Student: The target is a MafI family immunity protein.

Target sequence: MDWDELNGKLRGVVLEVAHLLLPAEVQDIWEYIDYDEPGLAFETLCTQLHEHDSVVSADTVGRLREVGSAMDLEPRQWQILRVSN

Starting antibody Fv: VH: DVQLQESGPSLVKPSQTLSLTCSVTGDFYRSTNWSWIRKFPGNRLEYMGYVNLLGETNYNPSLKSRISITRDTSKNQYYLDLNSVTTEDTATYYCANFALQYWGQGTLVTVSA VL: DIVLTQSPATLSVTPGNSVSLSCRASQSVDDKLHWYQQKSHESPRLLIKFASRSASGIPSRFSGSGSGTDFTLSINSVETEDFGMYFCQQSDNKPYTFGGGTKLEIK

Backbone model:
Amino acid sequence: MDWDELNGKLRGVVLEVAHLLLPAEVQDIWEYIDYDEPGLAFETLCTQLHEHDSVVSADTVGRLREVGSAMDLEPRQWQILRVSN
Amino acid sequence: DVQLQESGPSLVKPSQTLSLTCSVTGDFYRSTNWSWIRKFPGNRLEYMGYVNLLGETNYNPSLKSRISITRDTSKNQYYLDLNSVTTEDTATYYCANFALQYWGQGTLVTVSA
Amino acid sequence: DIVLTQSPATLSVTPGNSVSLSCRASQSVDDKLHWYQQKSHESPRLLIKFASRSASGIPSRFSGSGSGTDFTLSINSVETEDFGMYFCQQSDNKPYTFGGGTKLEIK
Repeated sequence: MDWDELNGKLRGVVLEVAHLLLPAEVQDIWEYIDYDEPGLAFETLCTQLHEHDSVVSADTVGRLREVGSAMDLEPRQWQILRVSN
Repeated sequence: DVQLQESGPSLVKPSQTLSLTCSVTGDFYRSTNWSWIRKFPGNRLEYMGYVNLLGETNYNPSLKSRISITRDTSKNQYYLDLNSVTTEDTATYYCANFALQYWGQGTLVTVSA
Repeated sequence: DIVLTQSPATLSVTPGNSVSLSCRASQSVDDKLHWYQQKSHESPRLLIKFASRSASGIPSRFSGSGSGTDFTLSINSVETEDFGMYFCQQSDNKPYTFGGGTKLEIK
């Protein structure tokens, strides 16, 4: 997975779950993405989803795992998220 | 609390390679990009390039044949090599992350015979 | 490369007065234009991000406006600590580029 593909996949997940976050949190995430910092955006996204006790689909966790693993990020960031059936 | 510090020689001879290290201290994520920027005499700033967390680089085309940016994530260190320097490469060199707004203190490198 | 042209090159002001600094881009950078302050022997400090958003901890006397190619940094009631260099920077296209700077000095 190259850098452009990773950023594209991350943008897709952010769009899908943005409604689960506060507007200011979503703005921070997009600012990181616009500054070419998908690692910081990803960590912020996962942290805020967890802090809000958000429920996400198994497909969403799978997409987060793919992006996070490509960046060699700590798996617990997406593994602790609550998953819907 | 995060700090960045540039280190390396303050004097380099023409035609040599300028080599600098950026050391990151504190509880800082390896998940971010690190850029090198330089400030020439006369206050002109130039973005030199970055290395991303996948190890890929993006260089200013004006420096492409001379610049190398690398990292050692186990040491939280980021490196700049600038080959074949001339007196026009005399500048203060900074490492930085724009999104987090961290800049090192800067290190003046003079290129002189 | 996107050229950022800052004007004026030097701006002399009496503390308490307000000033505006201009940055013009050679092509649209949308809102991806940022303003930095740099004082002697210091590293750059972000003031305004994305044209108009204040960075954390920045006094409210600093504000930014504009989009596309024309951008303005405004400083209401300049204080003695505000003197120094001001740079704009674009992040719309690589390589990122900086303006030539405006020196804000005491009149």

Tutor: Every structure and binding effect we discuss is predicted by computation, not measured.

Student: Numbering sequentially along each chain, the first round is VH S31->Y with VH T32->R. Does this variant gain or lose affinity?

Tutor: It loses predicted affinity, so the start remains our reference. In CDR-H1, VH S31 and T32 hydrogen-bond to target E43 and E37 respectively. The tyrosine finds no stable contact, while the arginine trades the E37 bond for a salt bridge to E43. That bridge apparently cannot repay the lost bonds.

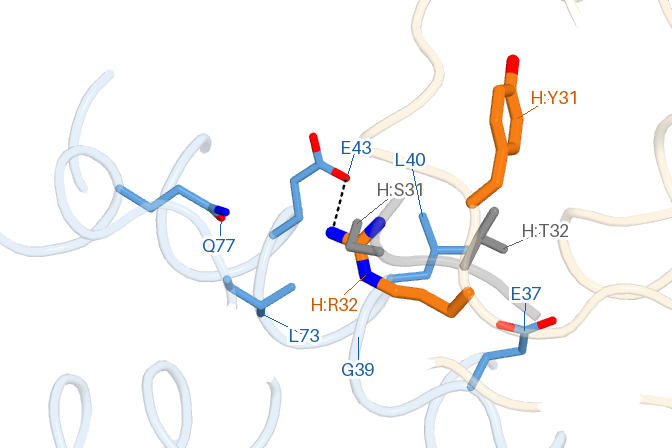
VH S31->Y and T32->R near target E37, L40 and E43, with the old binder overlaid on the new pose, old side chains gray, new ones orange and target residues blue. Each close-up shows one of several predicted models, with close polar atoms joined by dashes; only those that persist from model to model count as bonds in the text.

Student: Do VH S31->N and VH L54->F disrupt association?

Tutor: No, predicted association is about the same, and the reference stays. VH N31 keeps the bond to target E43, adds packing against G39 and L73, and bonds backbone to backbone with L40. In CDR-H2, VH F54 touches target W3 and M71 instead of D2 and W3. Packing lost at VH T32 and N52 may offset the gains.

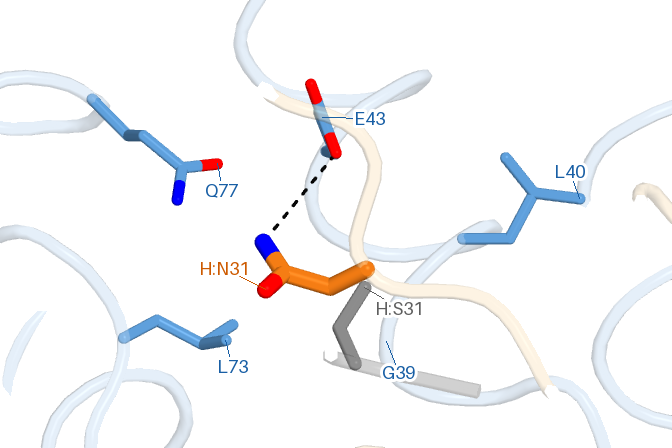
VH S31->N beside target G39, L40, E43 and L73.

Student: Is VH N52->W with VL H34->V worse at binding than the reference?

Tutor: Yes, it is predicted to be far worse. VH N52 rests against target W3, and VL H34 against target Y35. The variant has no reliable pose, so crowding by tryptophan or a gap left by valine are only guesses.

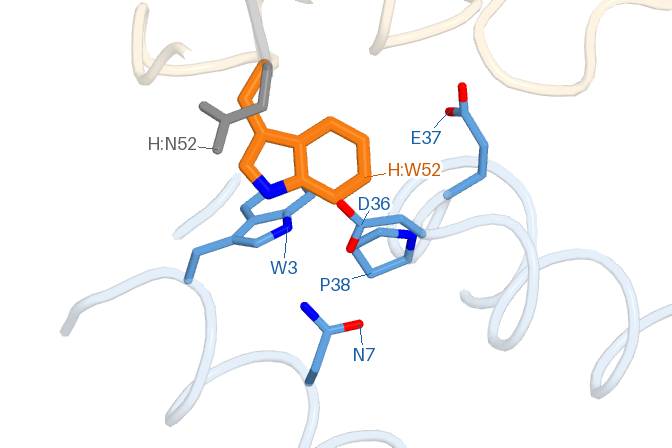
VH N52->W near target W3, D36 and E37, with the variant overlaid on the earlier pose.

Student: What is the effect of VH S31->T, VH A99->K and VL S91->T?

Tutor: Negative, as predicted. VH T31 retains the bond to target E43. In CDR-H3, VH K99 still touches target Y35, as alanine does, and adds Y32 packing and an E31 salt bridge. But in CDR-L3, VL T91 loses serine's contact with Y35. The bulkier residues may fit poorly around that ring, though the contacts don't settle it.

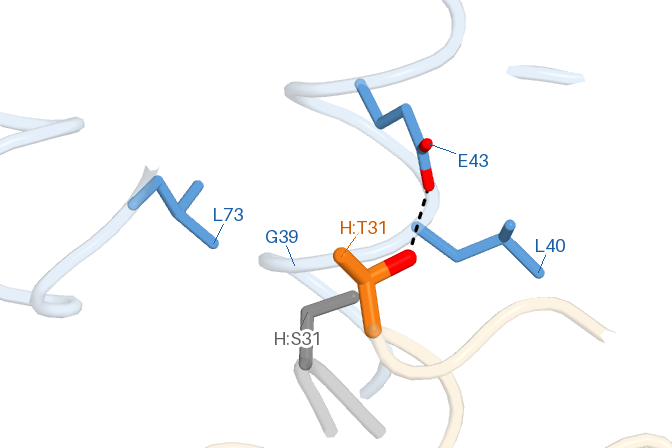
VH S31->T beside target G39, L40 and E43.

Student: Could VH Y29->R with VL K49->D weaken the interaction?

Tutor: Yes, it is expected to weaken it greatly. VH Y29 only grazes target E43, whereas the framework residue VL K49 forms a salt bridge with target E31. Aspartate there would face a like charge, a plausible cause, but the variant's pose is too uncertain to tell.

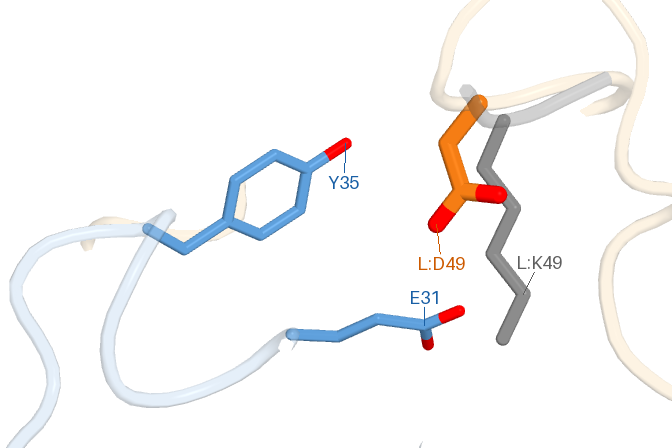
VL K49->D near target E31 and Y35.

Student: Does VH S31->N with VL S91->A gain or lose affinity?

Tutor: It gains predicted affinity and becomes the reference, carrying both changes forward. Asparagine reaches further than serine, touching target G39 and L73 while still bonding to E43. VL A91 gives up target Y35 and just brushes D34, and VH L54 picks up target M71. The asparagine looks useful, although its earlier pairing only broke even.

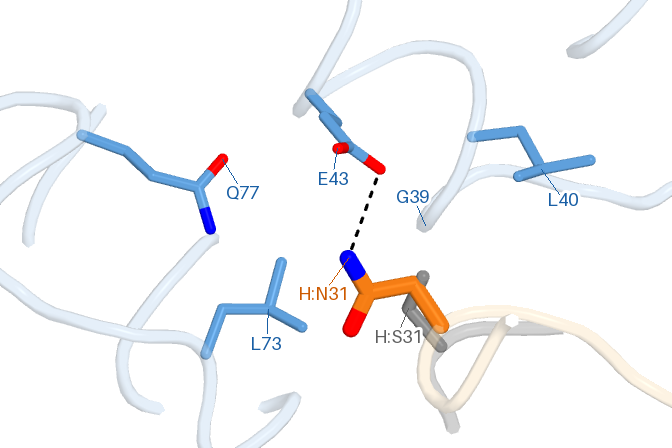
VH S31->N among target G39, L40, E43 and L73.

Student: Do VL H34->S and VL Y96->F disrupt association?

Tutor: Yes, severely in the prediction. VL S34 replaces histidine's packing on target Y35 with a hydrogen bond. VL F96, lacking the hydroxyl, loses tyrosine's faint contacts with target Y35 and D36. VH N97 also loses its bond to target E37, so the disturbance seems to spread across both chains.

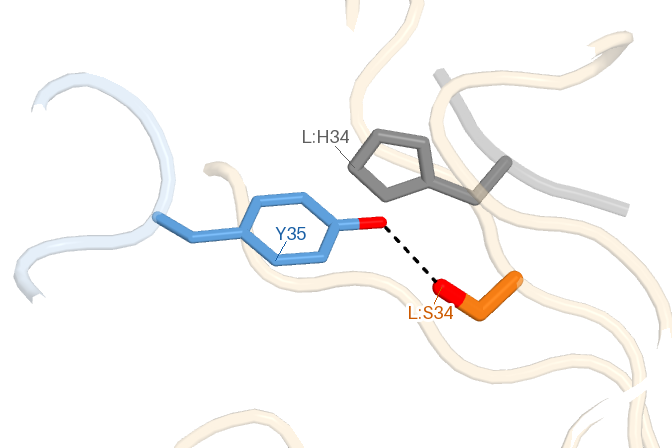
VL H34->S beside target Y35.

Student: Is VH L53->F with VH F98->G worse than the reference?

Tutor: No, it is predicted to be better, and this pair enters the reference. VH F53 keeps leucine's contacts with target W3 and M71 and extends to G39 and L73, a greasy patch suited to a broad ring. VH G98 gives up packing on target Y35, while VH Y29 gains packing on target E43 and T44. Either better coverage or relief of crowding could be responsible.

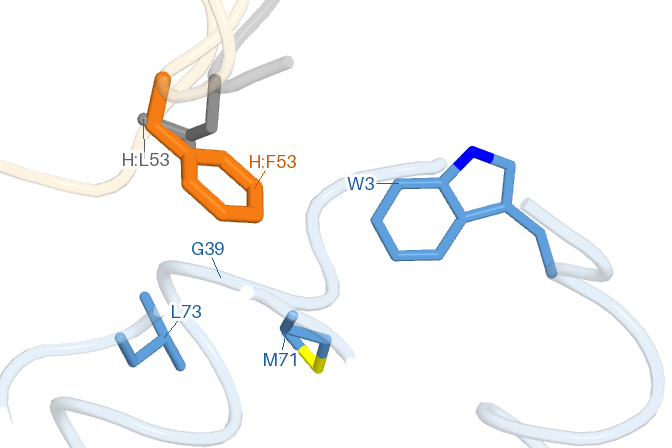
VH L53->F near target W3, G39, M71 and L73, with the old binder overlaid on the new pose.

Student: How do VH Y29->I, VH Q101->Y and VL K32->D affect binding?

Tutor: Negatively, and the predicted drop is large. In the reference, VH Y29 lies across target L40, E43, T44 and T47. VH Q101 skims target Y32, and VL K32 skims target D34. Lost packing or repulsion from D34 might matter, but no dependable pose emerges to show it.

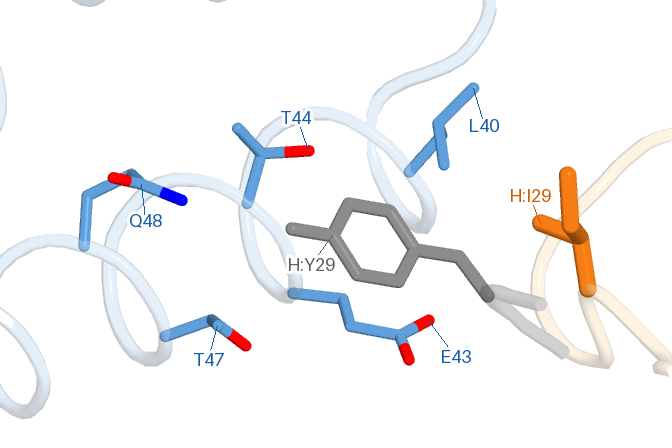
VH Y29->I near target L40, E43, T44 and T47.

Student: Could VH G98->K with VH L100->V weaken the interaction?

Tutor: Yes, it is expected to weaken it sharply. Both residues make more contact than before: VH K98 with target Y32 and L40, and VH V100 with target Y35. However, VH N31 loses a backbone bond to target E43. Lysine may be putting an unpaired charge into nonpolar surroundings.

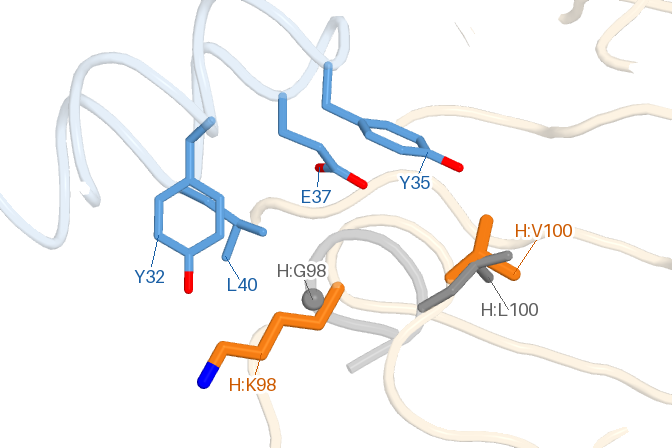
VH G98->K and L100->V near target Y32, Y35, E37 and L40.

Student: Do VH Y29->K, VH G98->P and VL A91->S together gain or lose affinity?

Tutor: They gain predicted affinity, and all three enter the reference. VH K29 trades tyrosine's broad packing for a salt bridge to target E43, while still touching L40. VH P98 reaches target Y35, which glycine does not, and may stiffen the loop. The restored VL S91 contacts Y35, as alanine does in the outgoing reference. VH N33 also gains a bond to target E37. The credit belongs to the set.

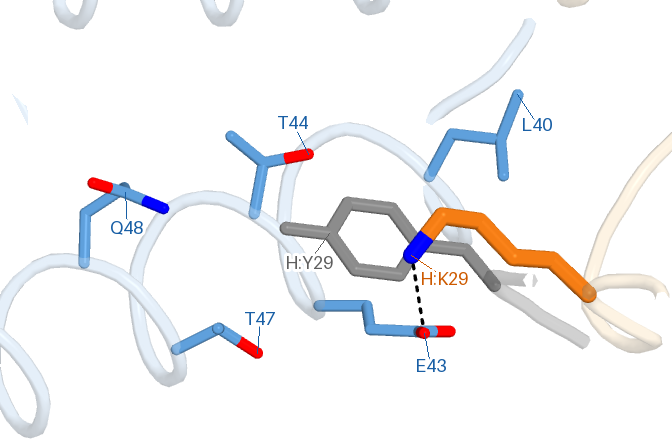
VH Y29->K beside target L40, E43, T44 and T47.

Student: Do VH L100->M, VL Q89->R and VL S91->A disrupt association?

Tutor: Yes, predicted association suffers. Methionine preserves leucine's contact with target L40. But VL R89 loses glutamine's hydrogen bond to target Y35, and VL A91 and VH P98 both lose their packing on that ring. A looser hold on Y35 is the likely cost.

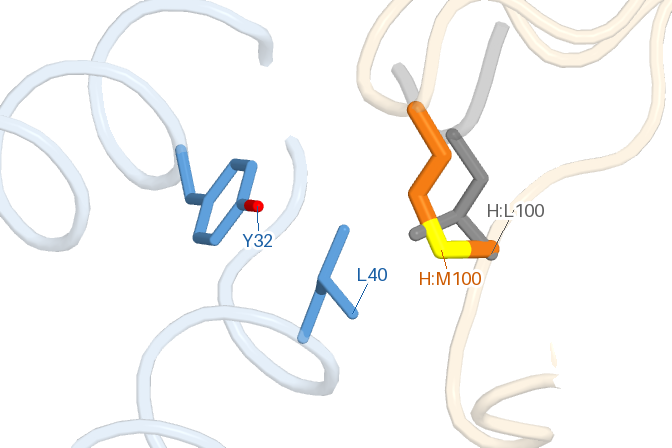
VH L100->M near target Y32 and L40.

Student: Is VH L100->S with VL K49->V worse than the reference?

Tutor: Yes, far worse in the prediction. Serine hardly reaches target L40, which leucine packs against. Valine removes the salt bridges from VL K49 to target D28 and E31. Both a hydrophobic contact and charge pairing disappear, and either loss could dominate.

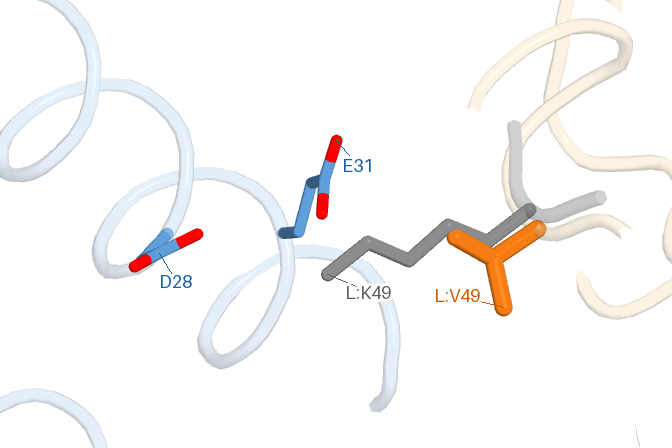
VL K49->V beside target D28 and E31.

Student: What comes of VH N31->K, VH L54->F and VL Y96->E?

Tutor: Negative, and strongly so by prediction. VH K31 keeps target L73 but loses G39 and the L40 backbone bond. VH F54 swaps target M71 for L6, and VL E96 abandons target Y35. Since VH F54 also appears in a neutral round, the other two changes are likelier suspects.

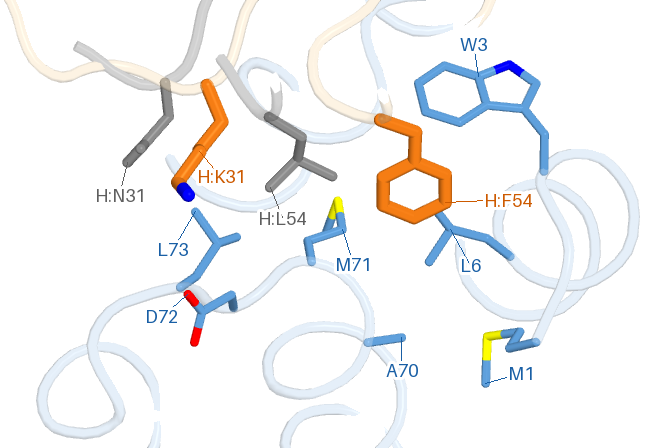
VH N31->K and L54->F near target W3, L6, M71 and L73.

Student: Could VH K29->Y, VH N33->D and VL S91->N weaken the interaction?

Tutor: Yes, it is expected to weaken it considerably. VH Y29 touches target E43 without the salt bridge. VH D33 loses asparagine's bonds to the target's D36 backbone and E37 side chain, and sets a negative charge beside E37. Aspartate's side chain cannot normally donate hydrogen bonds, which probably matters here. VL N91 keeps target Y35 and adds a bond to the D34 backbone, without rescuing the variant.

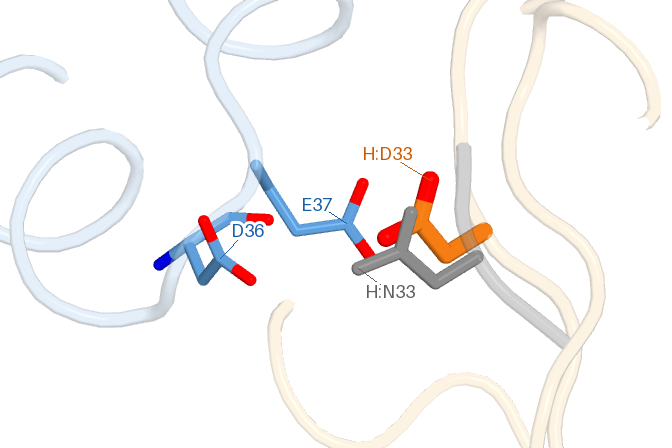
VH N33->D beside target D36 and E37.

Student: Does VH N31->F with VH P98->G gain or lose affinity?

Tutor: It loses a great deal of predicted affinity, and the pose shifts. VH F31 touches target L40 in place of G39 and L73, and VH R30 takes over the L40 backbone bond. VH G98 trades target Y35 for a backbone bond to E37, while VH T32 loses its E37 bond. An earlier reference tolerates this glycine, so the bulky ring may be displacing CDR-H1.

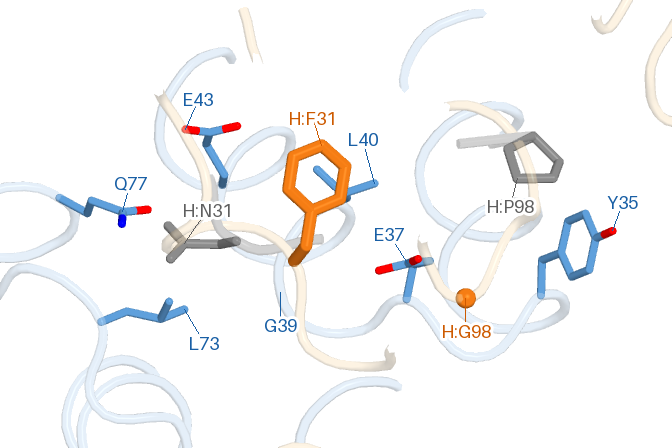
VH N31->F and P98->G near target Y35, E37, L40 and E43.

Student: Do VH K29->N and VL F50->K disrupt association?

Tutor: No, predicted association is essentially unchanged, so the reference stays. VH N29 keeps target L40 and replaces the E43 salt bridge with a hydrogen bond. In CDR-L2, VL K50 still packs against target E31 and turns phenylalanine's D34 contact into a salt bridge. VL D31 now sits near that same acid, however, so gains and costs may cancel.

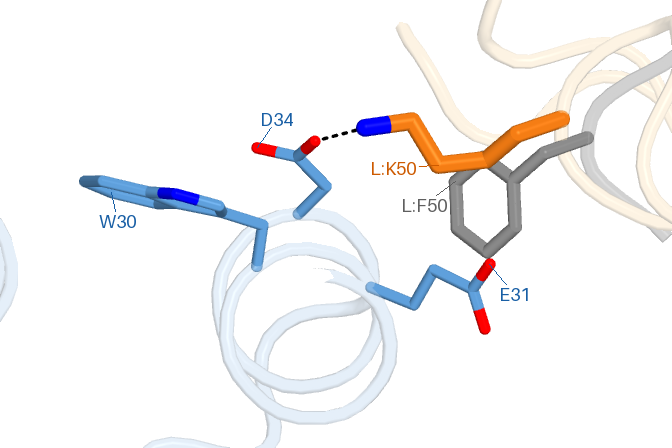
VL F50->K near target W30, E31 and D34.

Student: Which design comes out best overall?

Tutor: The reference from round eleven, predicted with a confident interface to bind far better than the start. It carries VH Y29->K, S31->N, L53->F and F98->P, with VL back to its starting sequence.

Final design: VH: DVQLQESGPSLVKPSQTLSLTCSVTGDFKRNTNWSWIRKFPGNRLEYMGYVNFLGETNYNPSLKSRISITRDTSKNQYYLDLNSVTTEDTATYYCANPALQYWGQGTLVTVSA VL: DIVLTQSPATLSVTPGNSVSLSCRASQSVDDKLHWYQQKSHESPRLLIKFASRSASGIPSRFSGSGSGTDFTLSINSVETEDFGMYFCQQSDNKPYTFGGGTKLEIK

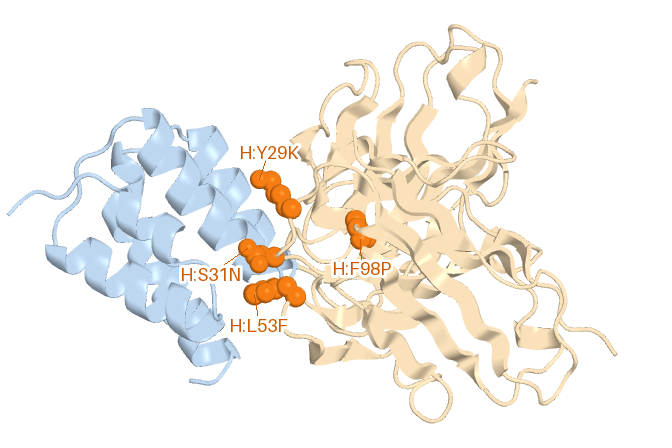
The final complex, with the target pale blue, the binder pale orange and side chains that differ from the start as orange spheres.

Student: So what does this target want from a binder?

Tutor: The predictions favor positive charges and hydrogen-bond donors facing its acids. VL K49 and R53 pair with target D28 and E31, and VL K94 and VH Y50 meet target D36. VH T32 and N33 bond to target E37. VH K29 pairs with target E43, though asparagine seems able to substitute.

They also favor closely fitted packing. VH F53 and L54 cover the patch formed by target W3, M71 and L73, with a modest, polar asparagine at VH 31 beside target G39. VH L100 meets target L40. Target Y35 is held by compact VH P98, A99 and VL S91, together with the VL Y96 ring and a hydrogen bond from VL Q89.

The predictions disfavor acids at VH 33 or VL 49, bulky residues at VH 31, and disturbing the residues around target Y35. Nor is a new salt bridge enough, since VH R32 and K99 each make one in variants predicted to bind worse. Because every round combines changes, these preferences for individual positions remain inferences.